# A minibinder against dephospho-CoA kinase

This site on a Bacillaceae dephospho-CoA kinase mixes hydrophobic side chains with charged ones and with stretches of loop backbone. A binder has to cover the nonpolar surface while giving nearby polar groups either a partner or access to water. All structures and effects described here come from computation, and none from experiment.

Target sequence: MLLGLNPDEVRLADHSPGWKTEFQKVRKNLLENTNIPDSHIAHIGSTAITGIPAKPVIDVMAAVEDLAAIDKQLIAGLRAAGFLQLKVKRPGEMVFARFADEDYKIKTHFLHLVEYEGVLWKNLLFFRDYLNDNEDARKEYVQLKLDYIKNISTGIKAYTEYKESFVNRITELRGTEEK

Starting minibinder, 71 residues: MTLEEWFRRLFNIPEDVERILSMDEDAAREEFFEAVERNGGDYEGPEEYREYGLEIQFLLFLRFLRRYRSQ

Co-folded model of the target and the binder:
């Protein structure tokens, strides 16, 4: 199992059982280096969805009670676990990455720091769980990824945007169930 | 602008090289973060590093200083 993408590279790897194993190593490392409870750490994204190809980059979600109240101890603990903050500004989320190289170009993992039981926490878990339980949704998602690679030659940012309409449609299903 | 030009906007090279490399790393990190804040907080270095947060920029800065000292 080989993790990592070069900058702007979009490549899919066949599903690997090693992705779950890698998540468990990250989970243990976070528990050892931070005060984040186990209940606040989750494997998310395509590498957490059974049997589908994904970018060979592990997405981890961790949660805190209040993103505005994050202290230096947590940031230092994430750094000790290998997670360095990226300058991505997204509402309700701080994003960190692990790298395979000394130049910080080859990302192997993302950590998404969110608020526990917040909208993003619930949506990312729902997306994972829905796709794990719904074969037709999985097939549609896989086809969307393959269509992007076949028809679009641009980088990782465009790929993320291309997927967002599908992701939003699925997460809206959670909203209709919770009305 | 190159990474070297960005770092030279923040610090005096070579004058600060030995001082920063001899500091406790946490203290050096905080001094680097303060220098970026004094420069207005926005990154103006090479586009390939635009998405890097302050921690990664600091690590690249330390590597730049170590390479400079080794010349």
């Amino acid at each position: 199992m080989l993790l990592g993408l070069n900058p702007d590279e979009v490549r899919l790897a066949d599903h690997s059982p090693g992705w779950k194993t890698e998540f468990q190593k990250v989970r243990k490392n976070l528990l050892e280096n931070t005060n984040i409870p186990d209940s606040h750490i989750a494997h998310i994204g395509s590498t957490a969805i059974t049997g589908i190809p994904a970018k060979p980059v592990i997405d981890v979600m961790a949660a805190v009670e209040d993103l505005a109240a994050i202290d230096k101890q947590l940031i230092a603990g994430l750094r000790a676990a290998g997670f360095l903050q990226l300058k991505v500004k997204r509402p309700g989320e701080m994003v960190f990455a692990r790298f395979a190289d000394e130049d910080y170009k080859i990302k192997t993992h993302f950590l998404h720091l969110v608020e526990y039981e917040g909208v993003l926490w619930k949506n990312l878990l729902f997306f994972r769980d829905y796709l794990n339980d719904n074969e037709d949704a999985r097939k549609e998602y896989v086809q969307l990824k393959l269509d992007y690679i076949k028809n679009i030659s641009t980088g990782i940012k465009a790929y993320t945007e291309y997927k967002e309409s599908f992701v939003n449609r699925i997460t809206e299903l959670r909203g209709t169930e919770e009305k | 602008m190159t990474l070297e030009e960005w770092f030279r906007r923040l610090f005096n090279i070579p004058e600060d090289v030995e001082r920063i490399l001899s500091m406790d790393e946490d203290a050096a990190r905080e001094e680097f973060f303060e220098a970026v804040e004094r420069n207005g907080g926005d990154y103006e270095g090479p586009e390939e590093y635009r998405e890097y947060g302050l921690e990664i920029q600091f690590l690249l800065f330390l590597r730049f200083l170590r390479r400079y000292r080794s010349q």

At the start, binder helix 4 lays Ile56, Leu59 and Leu60 on a patch formed by target Leu84, Phe99 and Tyr104. The preceding binder loop hydrogen-bonds to the target's backbone through Glu51, Tyr52 and Gly53. Binder Glu30, Glu55 and Arg63 form salt bridges with target Lys72, Arg79 and Asp103, respectively. Each trial mutates the running best, initially this design.

## The helices and the adjoining loop

Trial 1 is Glu30Asp/Glu55His, and the predicted verdict is an equivalent binder. Shortening the acid at position 30, in helix 3, loses the salt bridge to target Lys72. In helix 4, His55 still packs against target Arg79 but exchanges the salt bridge for a hydrogen bond. New contacts may compensate: binder Tyr49 bonds to the backbone of target Asp103, and binder Tyr52 meets target Leu86 and Phe99. Neither mutation is kept.

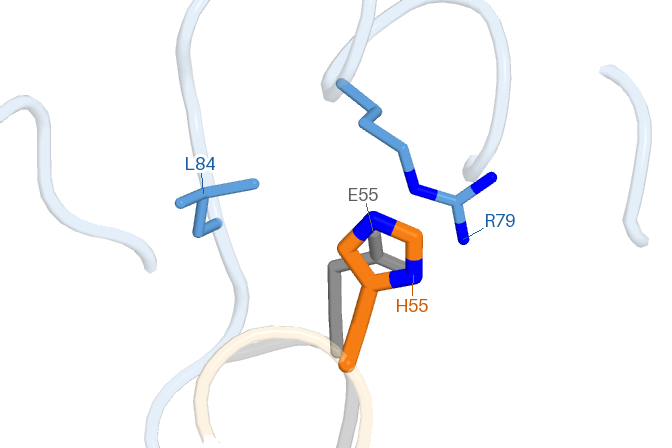
Glu55His near target Arg79 and Leu84, with the old side chain in gray, the new one in orange and target residues in blue. Dashes in these pictures mark polar contacts in a single prediction; the discussion ignores those that don't recur across predictions.

In trial 2 it is Arg29Lys/Glu48Lys that is examined, and predicted binding worsens. Binder Arg29, in helix 3, sits near the like charge of target Arg79, whereas Lys29 has no lasting contact. In the loop, Glu48 only grazes target Lys105, and Lys48 puts a positive charge beside it. That repulsion is a plausible cost, though it cannot be separated from the loss of Arg29.

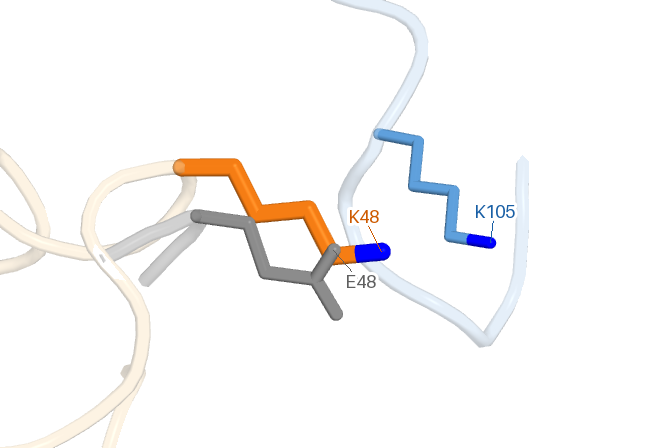
Glu48Lys beside target Lys105.

Checked in silico, Tyr52Ala/Gly53Arg in trial 3 looks like a downgrade. The loop's Tyr52 rests against target Tyr104 and hydrogen-bonds to the backbone of target Asp103 and Tyr104, all of which alanine gives up. Arg53 lies along target Gln85, Leu86 and Lys87 but lacks glycine's backbone bond to Gln85. The added packing, including binder Glu48 against target Lys105, apparently does not repay these losses.

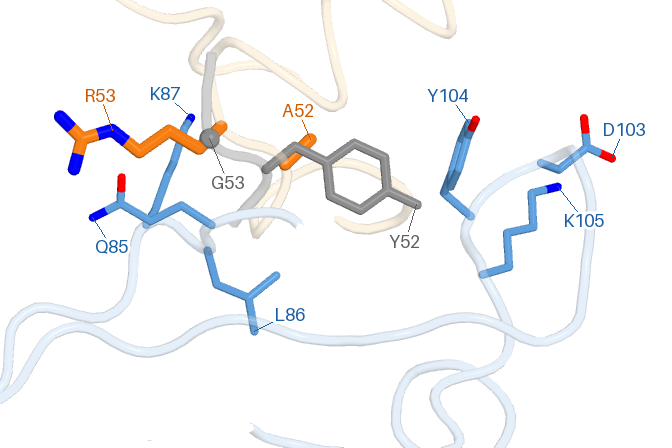
Tyr52Ala/Gly53Arg with target Gln85 to Lys87 and Asp103 to Lys105.

The Arg29Leu/Glu55Asp variant of trial 4, set against the running best, is predicted to bind more weakly. Leu29 removes a like charge near target Arg79, while Asp55 keeps the salt bridge to that arginine but no longer packs against it. Binder Tyr49 and Tyr52 gain the same contacts as in trial 1. Since His55 retains the packing and is tolerated, reach may matter more than charge at position 55, although Leu29 could also be responsible.

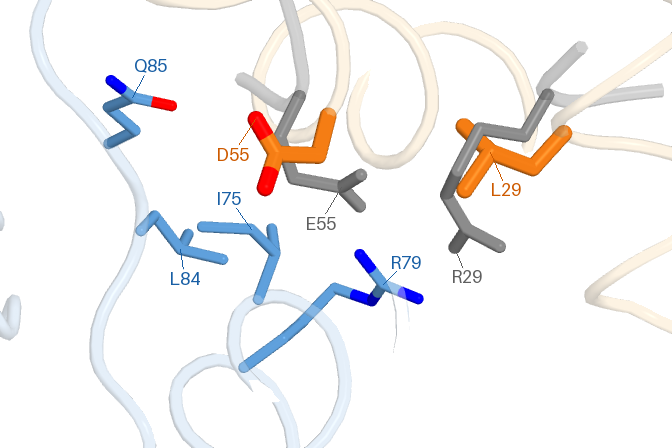
Arg29Leu/Glu55Asp among target Ile75, Arg79, Leu84 and Gln85.

In trial 5, Arg29Tyr/Leu59Val behaves in the model as a compromised binder. The variant cannot be placed reliably on the target, so its contacts are unknown. Binder Leu59 ordinarily covers target Leu84 and Tyr104. Valine is shorter and less suited to a helix, which could hurt, as could replacing Arg29. The starting design remains the running best.

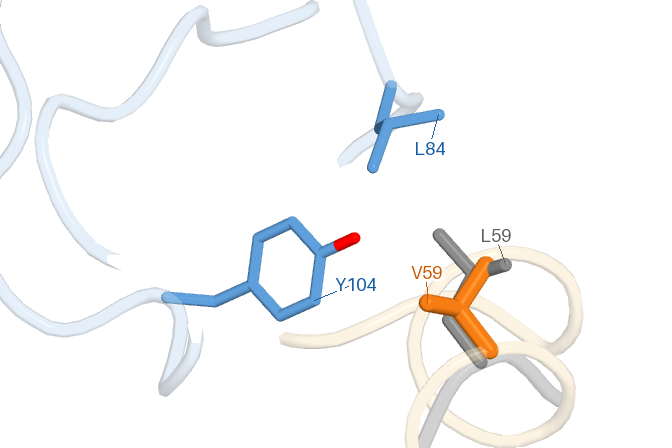
Leu59Val with target Leu84 and Tyr104.

## The loop facing target Lys87

With Arg50Gln/Phe64Tyr, in trial 6, the binder is predicted to rank far above the running best. Loop position 50 only brushes target Lys87 before and after, and position 64 in helix 4 has no steady contact either way. The visible change is a new salt bridge from binder Asp42 to target Lys87. Removing a positive charge near that lysine may favor the pairing, but neither mutation can be credited alone. Both are carried forward in the new running best.

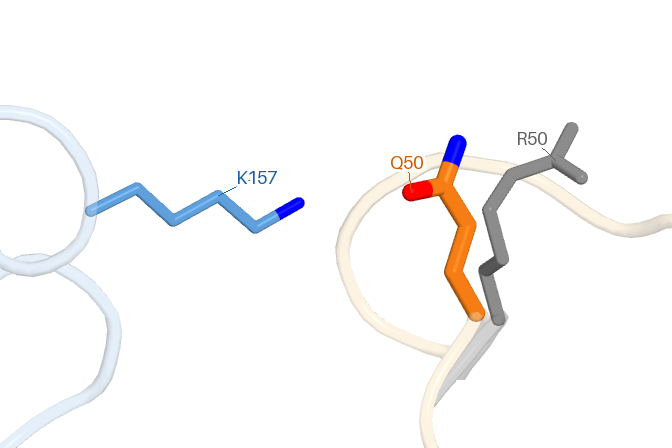
Arg50Gln shown with target Lys157.

Trial 7 is Tyr43His/Glu48Gln, and the computed verdict is an impaired binder. Binder Tyr43 uses its backbone to hydrogen-bond to target Lys87, and with histidine the bond disappears, although binder Asp42 now packs against the lysine. Gln48 loses the acid's faint contact with target Lys105. The tyrosine may help position the loop's backbone, and the lost negative charge may also count.

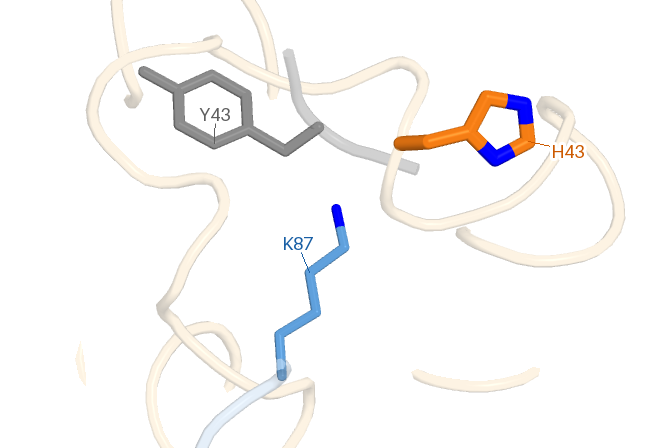
Tyr43His near target Lys87, with the old binder laid onto the new pose.

For trial 8 the variant is Tyr43Glu/Glu51Gln, and predicted binding worsens greatly. Position 43 again loses its bond to target Lys87, against which binder Asp42 again packs. Gln51 preserves the backbone pairing with Lys87 but, being neutral, loses the salt bridge that Glu51 makes to target Lys107 in the running best. That loss may explain why the drop exceeds trial 7's.

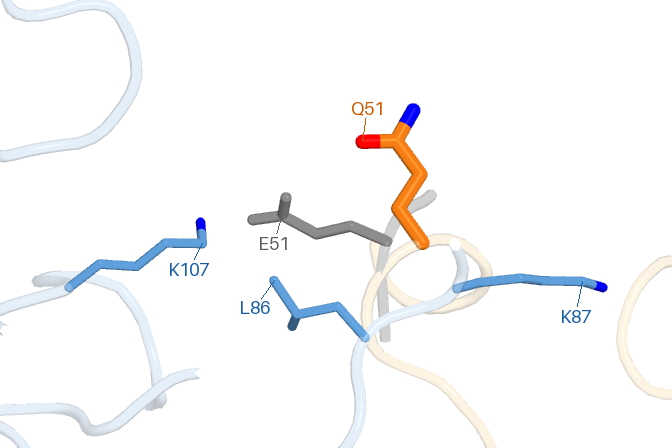
Glu51Gln with target Leu86, Lys87 and Lys107.

## Around target Asp103 and Tyr104

Assessed by computation, Arg29Tyr/Arg63Ile in trial 9 looks like a large downgrade. In helix 4, Ile63 cannot reproduce arginine's salt bridge to target Asp103 or its hydrogen bond to the backbone of target Glu102. Tyr29 abandons target Arg79, against which Arg29 packs in the running best, and binder Tyr52 loses its bond to Asp103. Fresh contacts with target Lys87 and Leu84 evidently fail to compensate.

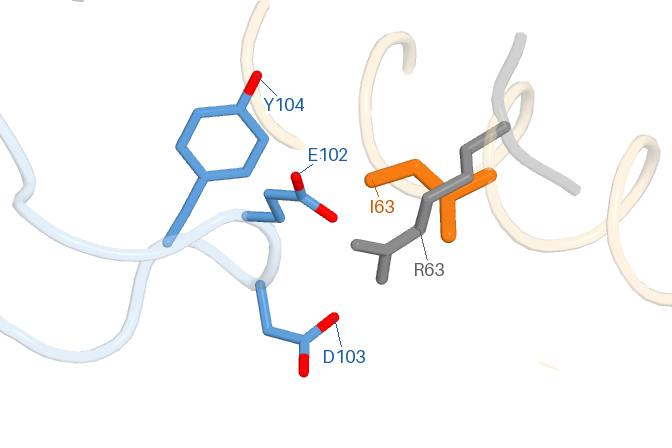
Arg63Ile facing target Glu102, Asp103 and Tyr104.

Set against the running best, the Tyr49Gln/Arg63His variant of trial 10 is modelled as an equivalent binder and is not kept. Gln49 gives up only a marginal loop contact with target Lys105, but His63 loses the same polar contacts as Ile63. Those contacts therefore seem dispensable, and trial 9's drop may owe more to Tyr29, the disturbed Tyr52 or isoleucine itself.

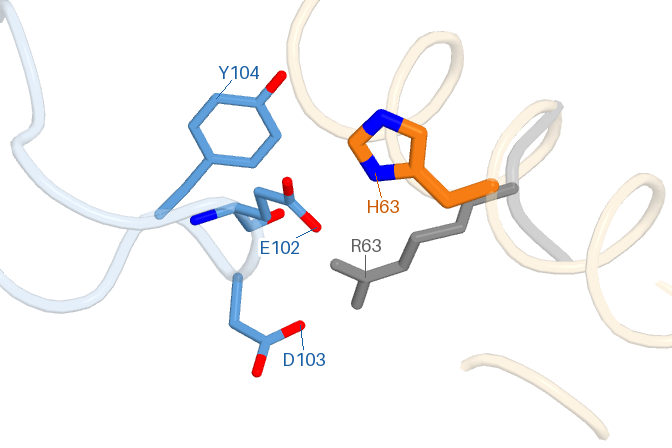
Arg63His facing target Glu102, Asp103 and Tyr104.

Variant Tyr52Trp/Leu60Phe, in trial 11, behaves as a weaker binder in the prediction. Both larger side chains still lie against target Tyr104, but Trp52 lacks tyrosine's hydrogen bonds to the target backbone. Either the missing bonds or the extra bulk around that ring could account for the result.

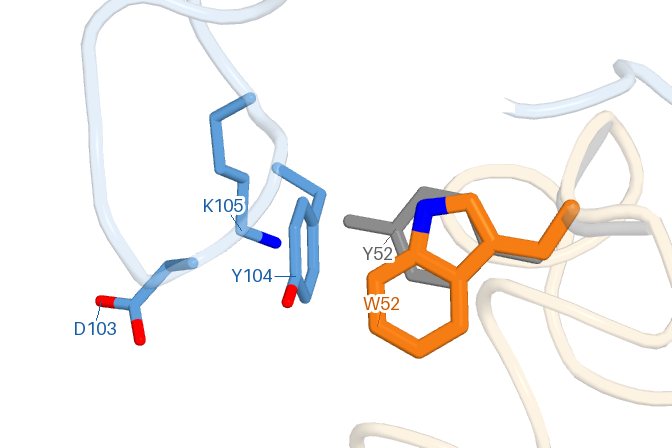
Tyr52Trp beside target Asp103, Tyr104 and Lys105.

With Asp26Asn/Tyr52Phe, in trial 12, the binder is expected to rank alongside the running best, which stays unchanged. Position 26, in helix 3, only skims target Arg79 in either form. Phe52 keeps the packing against target Tyr104 and loses the hydrogen bonds. This suggests that the ring matters more than the hydroxyl, and that bulk at position 52 or 60 is the likelier problem in trial 11.

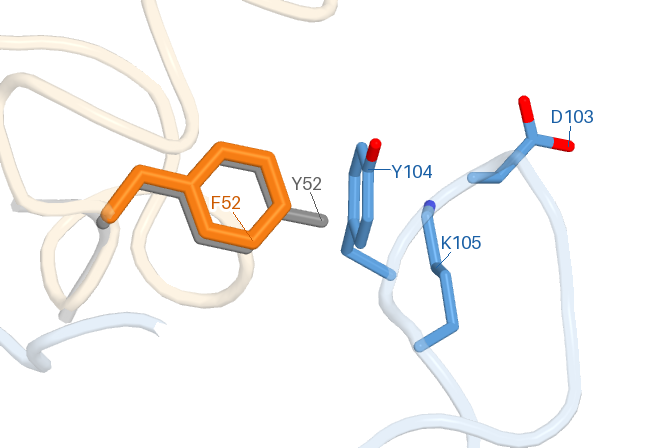
Tyr52Phe beside target Asp103, Tyr104 and Lys105.

## The turn into helix 4 and the charged rim

Trial 13 is Arg29Trp/Gly53Asn, and the predicted verdict is a severely impaired binder. No dependable bound structure emerges, so contacts cannot explain the result. In the running best, Gly53 lies lightly against target Gln85, Leu86 and Lys87, just ahead of helix 4. A side chain may crowd this turn, and Trp29 may fit poorly beside target Arg79.

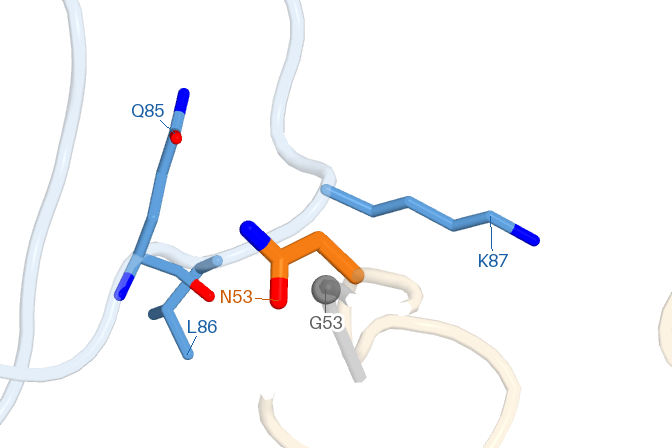
Gly53Asn with target Gln85, Leu86 and Lys87.

Trial 14 concerns Asp42Gly/Tyr52Leu, and computed binding worsens. Gly42 removes the loop's salt bridge to target Lys87. Leu52 loses the hydrogen bonds and, unlike phenylalanine, the packing against target Tyr104 as well. Hydrophobicity alone seems insufficient to hold that contact, though either mutation could cause the decline.

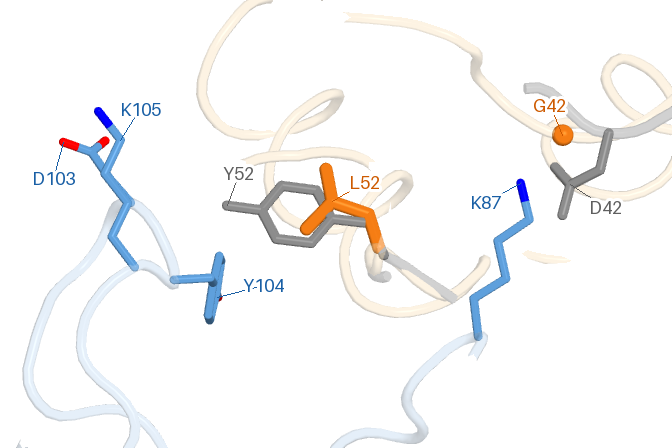
Asp42Gly/Tyr52Leu with target Lys87, Asp103, Tyr104 and Lys105.

Checked in silico, Glu48Leu/Gly53Pro in trial 15 looks like a major downgrade. The binder's placement is too uncertain for new contacts to be read. Proline restricts the backbone and has no amide hydrogen to donate, so it may distort the turn beside target Gln85. Leu48 also removes an acid near target Lys105.

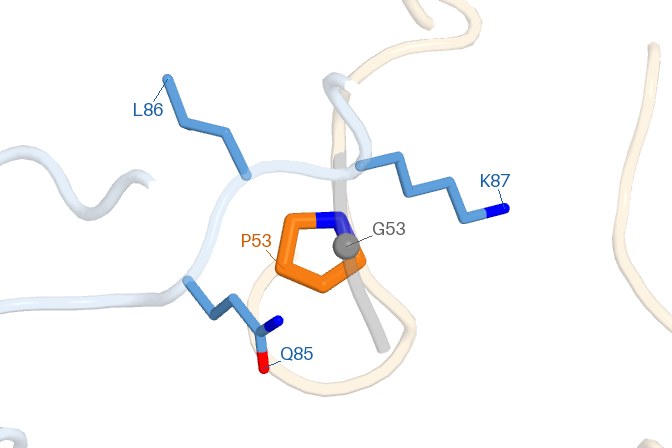
Gly53Pro with target Gln85, Leu86 and Lys87.

The Glu30Tyr/Gly53Glu variant of trial 16, compared with the running best, is predicted to bind far more weakly. Glu53 gains packing along target Gln85 to Lys87 and a backbone bond to Gln85, while binder Tyr52 picks up target Leu86 and Phe99. However, Tyr30 loses the salt bridge to target Lys72, binder Asp42 loses its bridge to Lys87, and Tyr52 loses its bond to target Asp103. Filling the space beside glycine may disturb the rest of the loop.

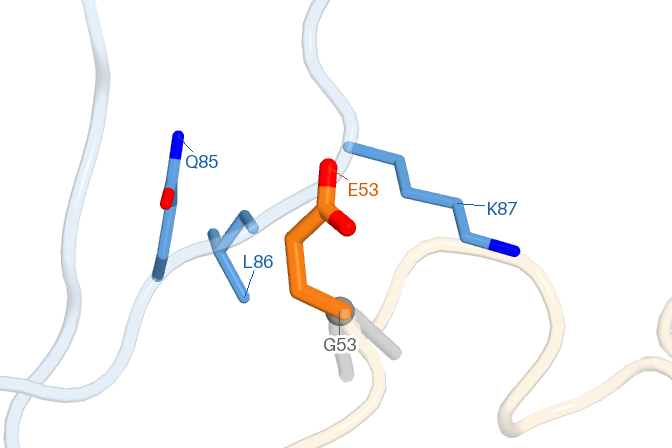
Gly53Glu with target Gln85, Leu86 and Lys87.

In trial 17, Glu30Asp/Pro46Glu behaves in the model as an improved binder. Asp30 keeps the salt bridge to target Lys72, unlike in trial 1. Loop position 46 has no steady target contact before or after, but the backbone of binder Gln50 gains a hydrogen bond to target Lys87. Replacing proline may let the loop settle differently, though the contacts do not show which mutation helps. Both are kept.

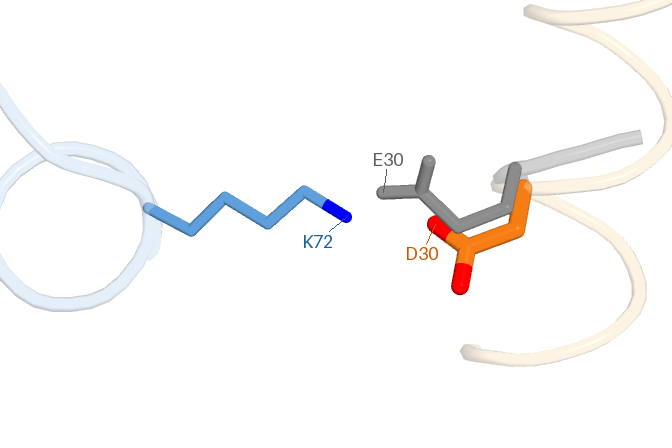
Glu30Asp beside target Lys72.

## The whole interface

The overall best design is Glu30Asp/Pro46Glu/Arg50Gln/Phe64Tyr. It is predicted to rank far above the start, and its interface is modelled with confidence.

Final sequence: MTLEEWFRRLFNIPEDVERILSMDEDAARDEFFEAVERNGGDYEGEEEYQEYGLEIQFLLFLRYLRRYRSQ

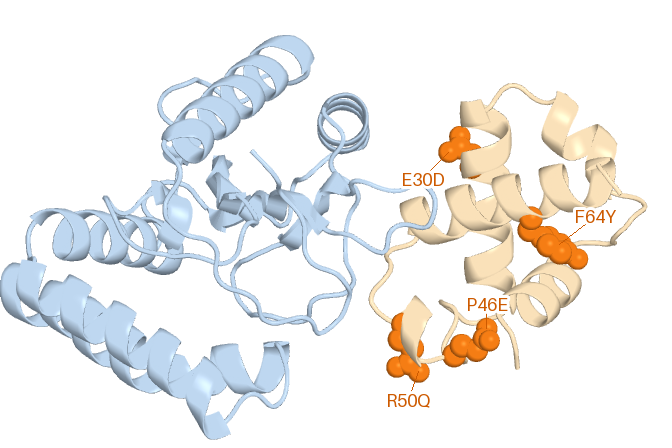
The final complex, with the target in pale blue, the binder in pale orange and side chains that differ from the start as orange spheres.

Because mutations come in pairs, preferences at single positions are inferences. The predictions favor keeping aliphatic Ile56, Leu59 and Leu60 on the target's Leu84, Phe99 and Tyr104 patch, with tyrosine or phenylalanine at binder position 52 and glycine at 53. They also favor a loop that holds target Lys87 through binder Asp42 and the backbones of Tyr43, Gln50 and Glu51. Both gains coincide with new contacts to that lysine.

At the rim, the predictions favor acids at binder positions 30, 48 and 51, facing target Lys72, Lys105 and Lys107, and a polar side chain at 55 long enough to pack against target Arg79. Binder position 63 tolerates histidine as well as arginine. Binder Arg29 is worth retaining despite the nearby like charge, since every variant replacing it ranks lower. The predictions argue against giving position 53 a side chain, removing the ring at 52, adding bulk around target Tyr104, or stripping the acids that face the target's lysines.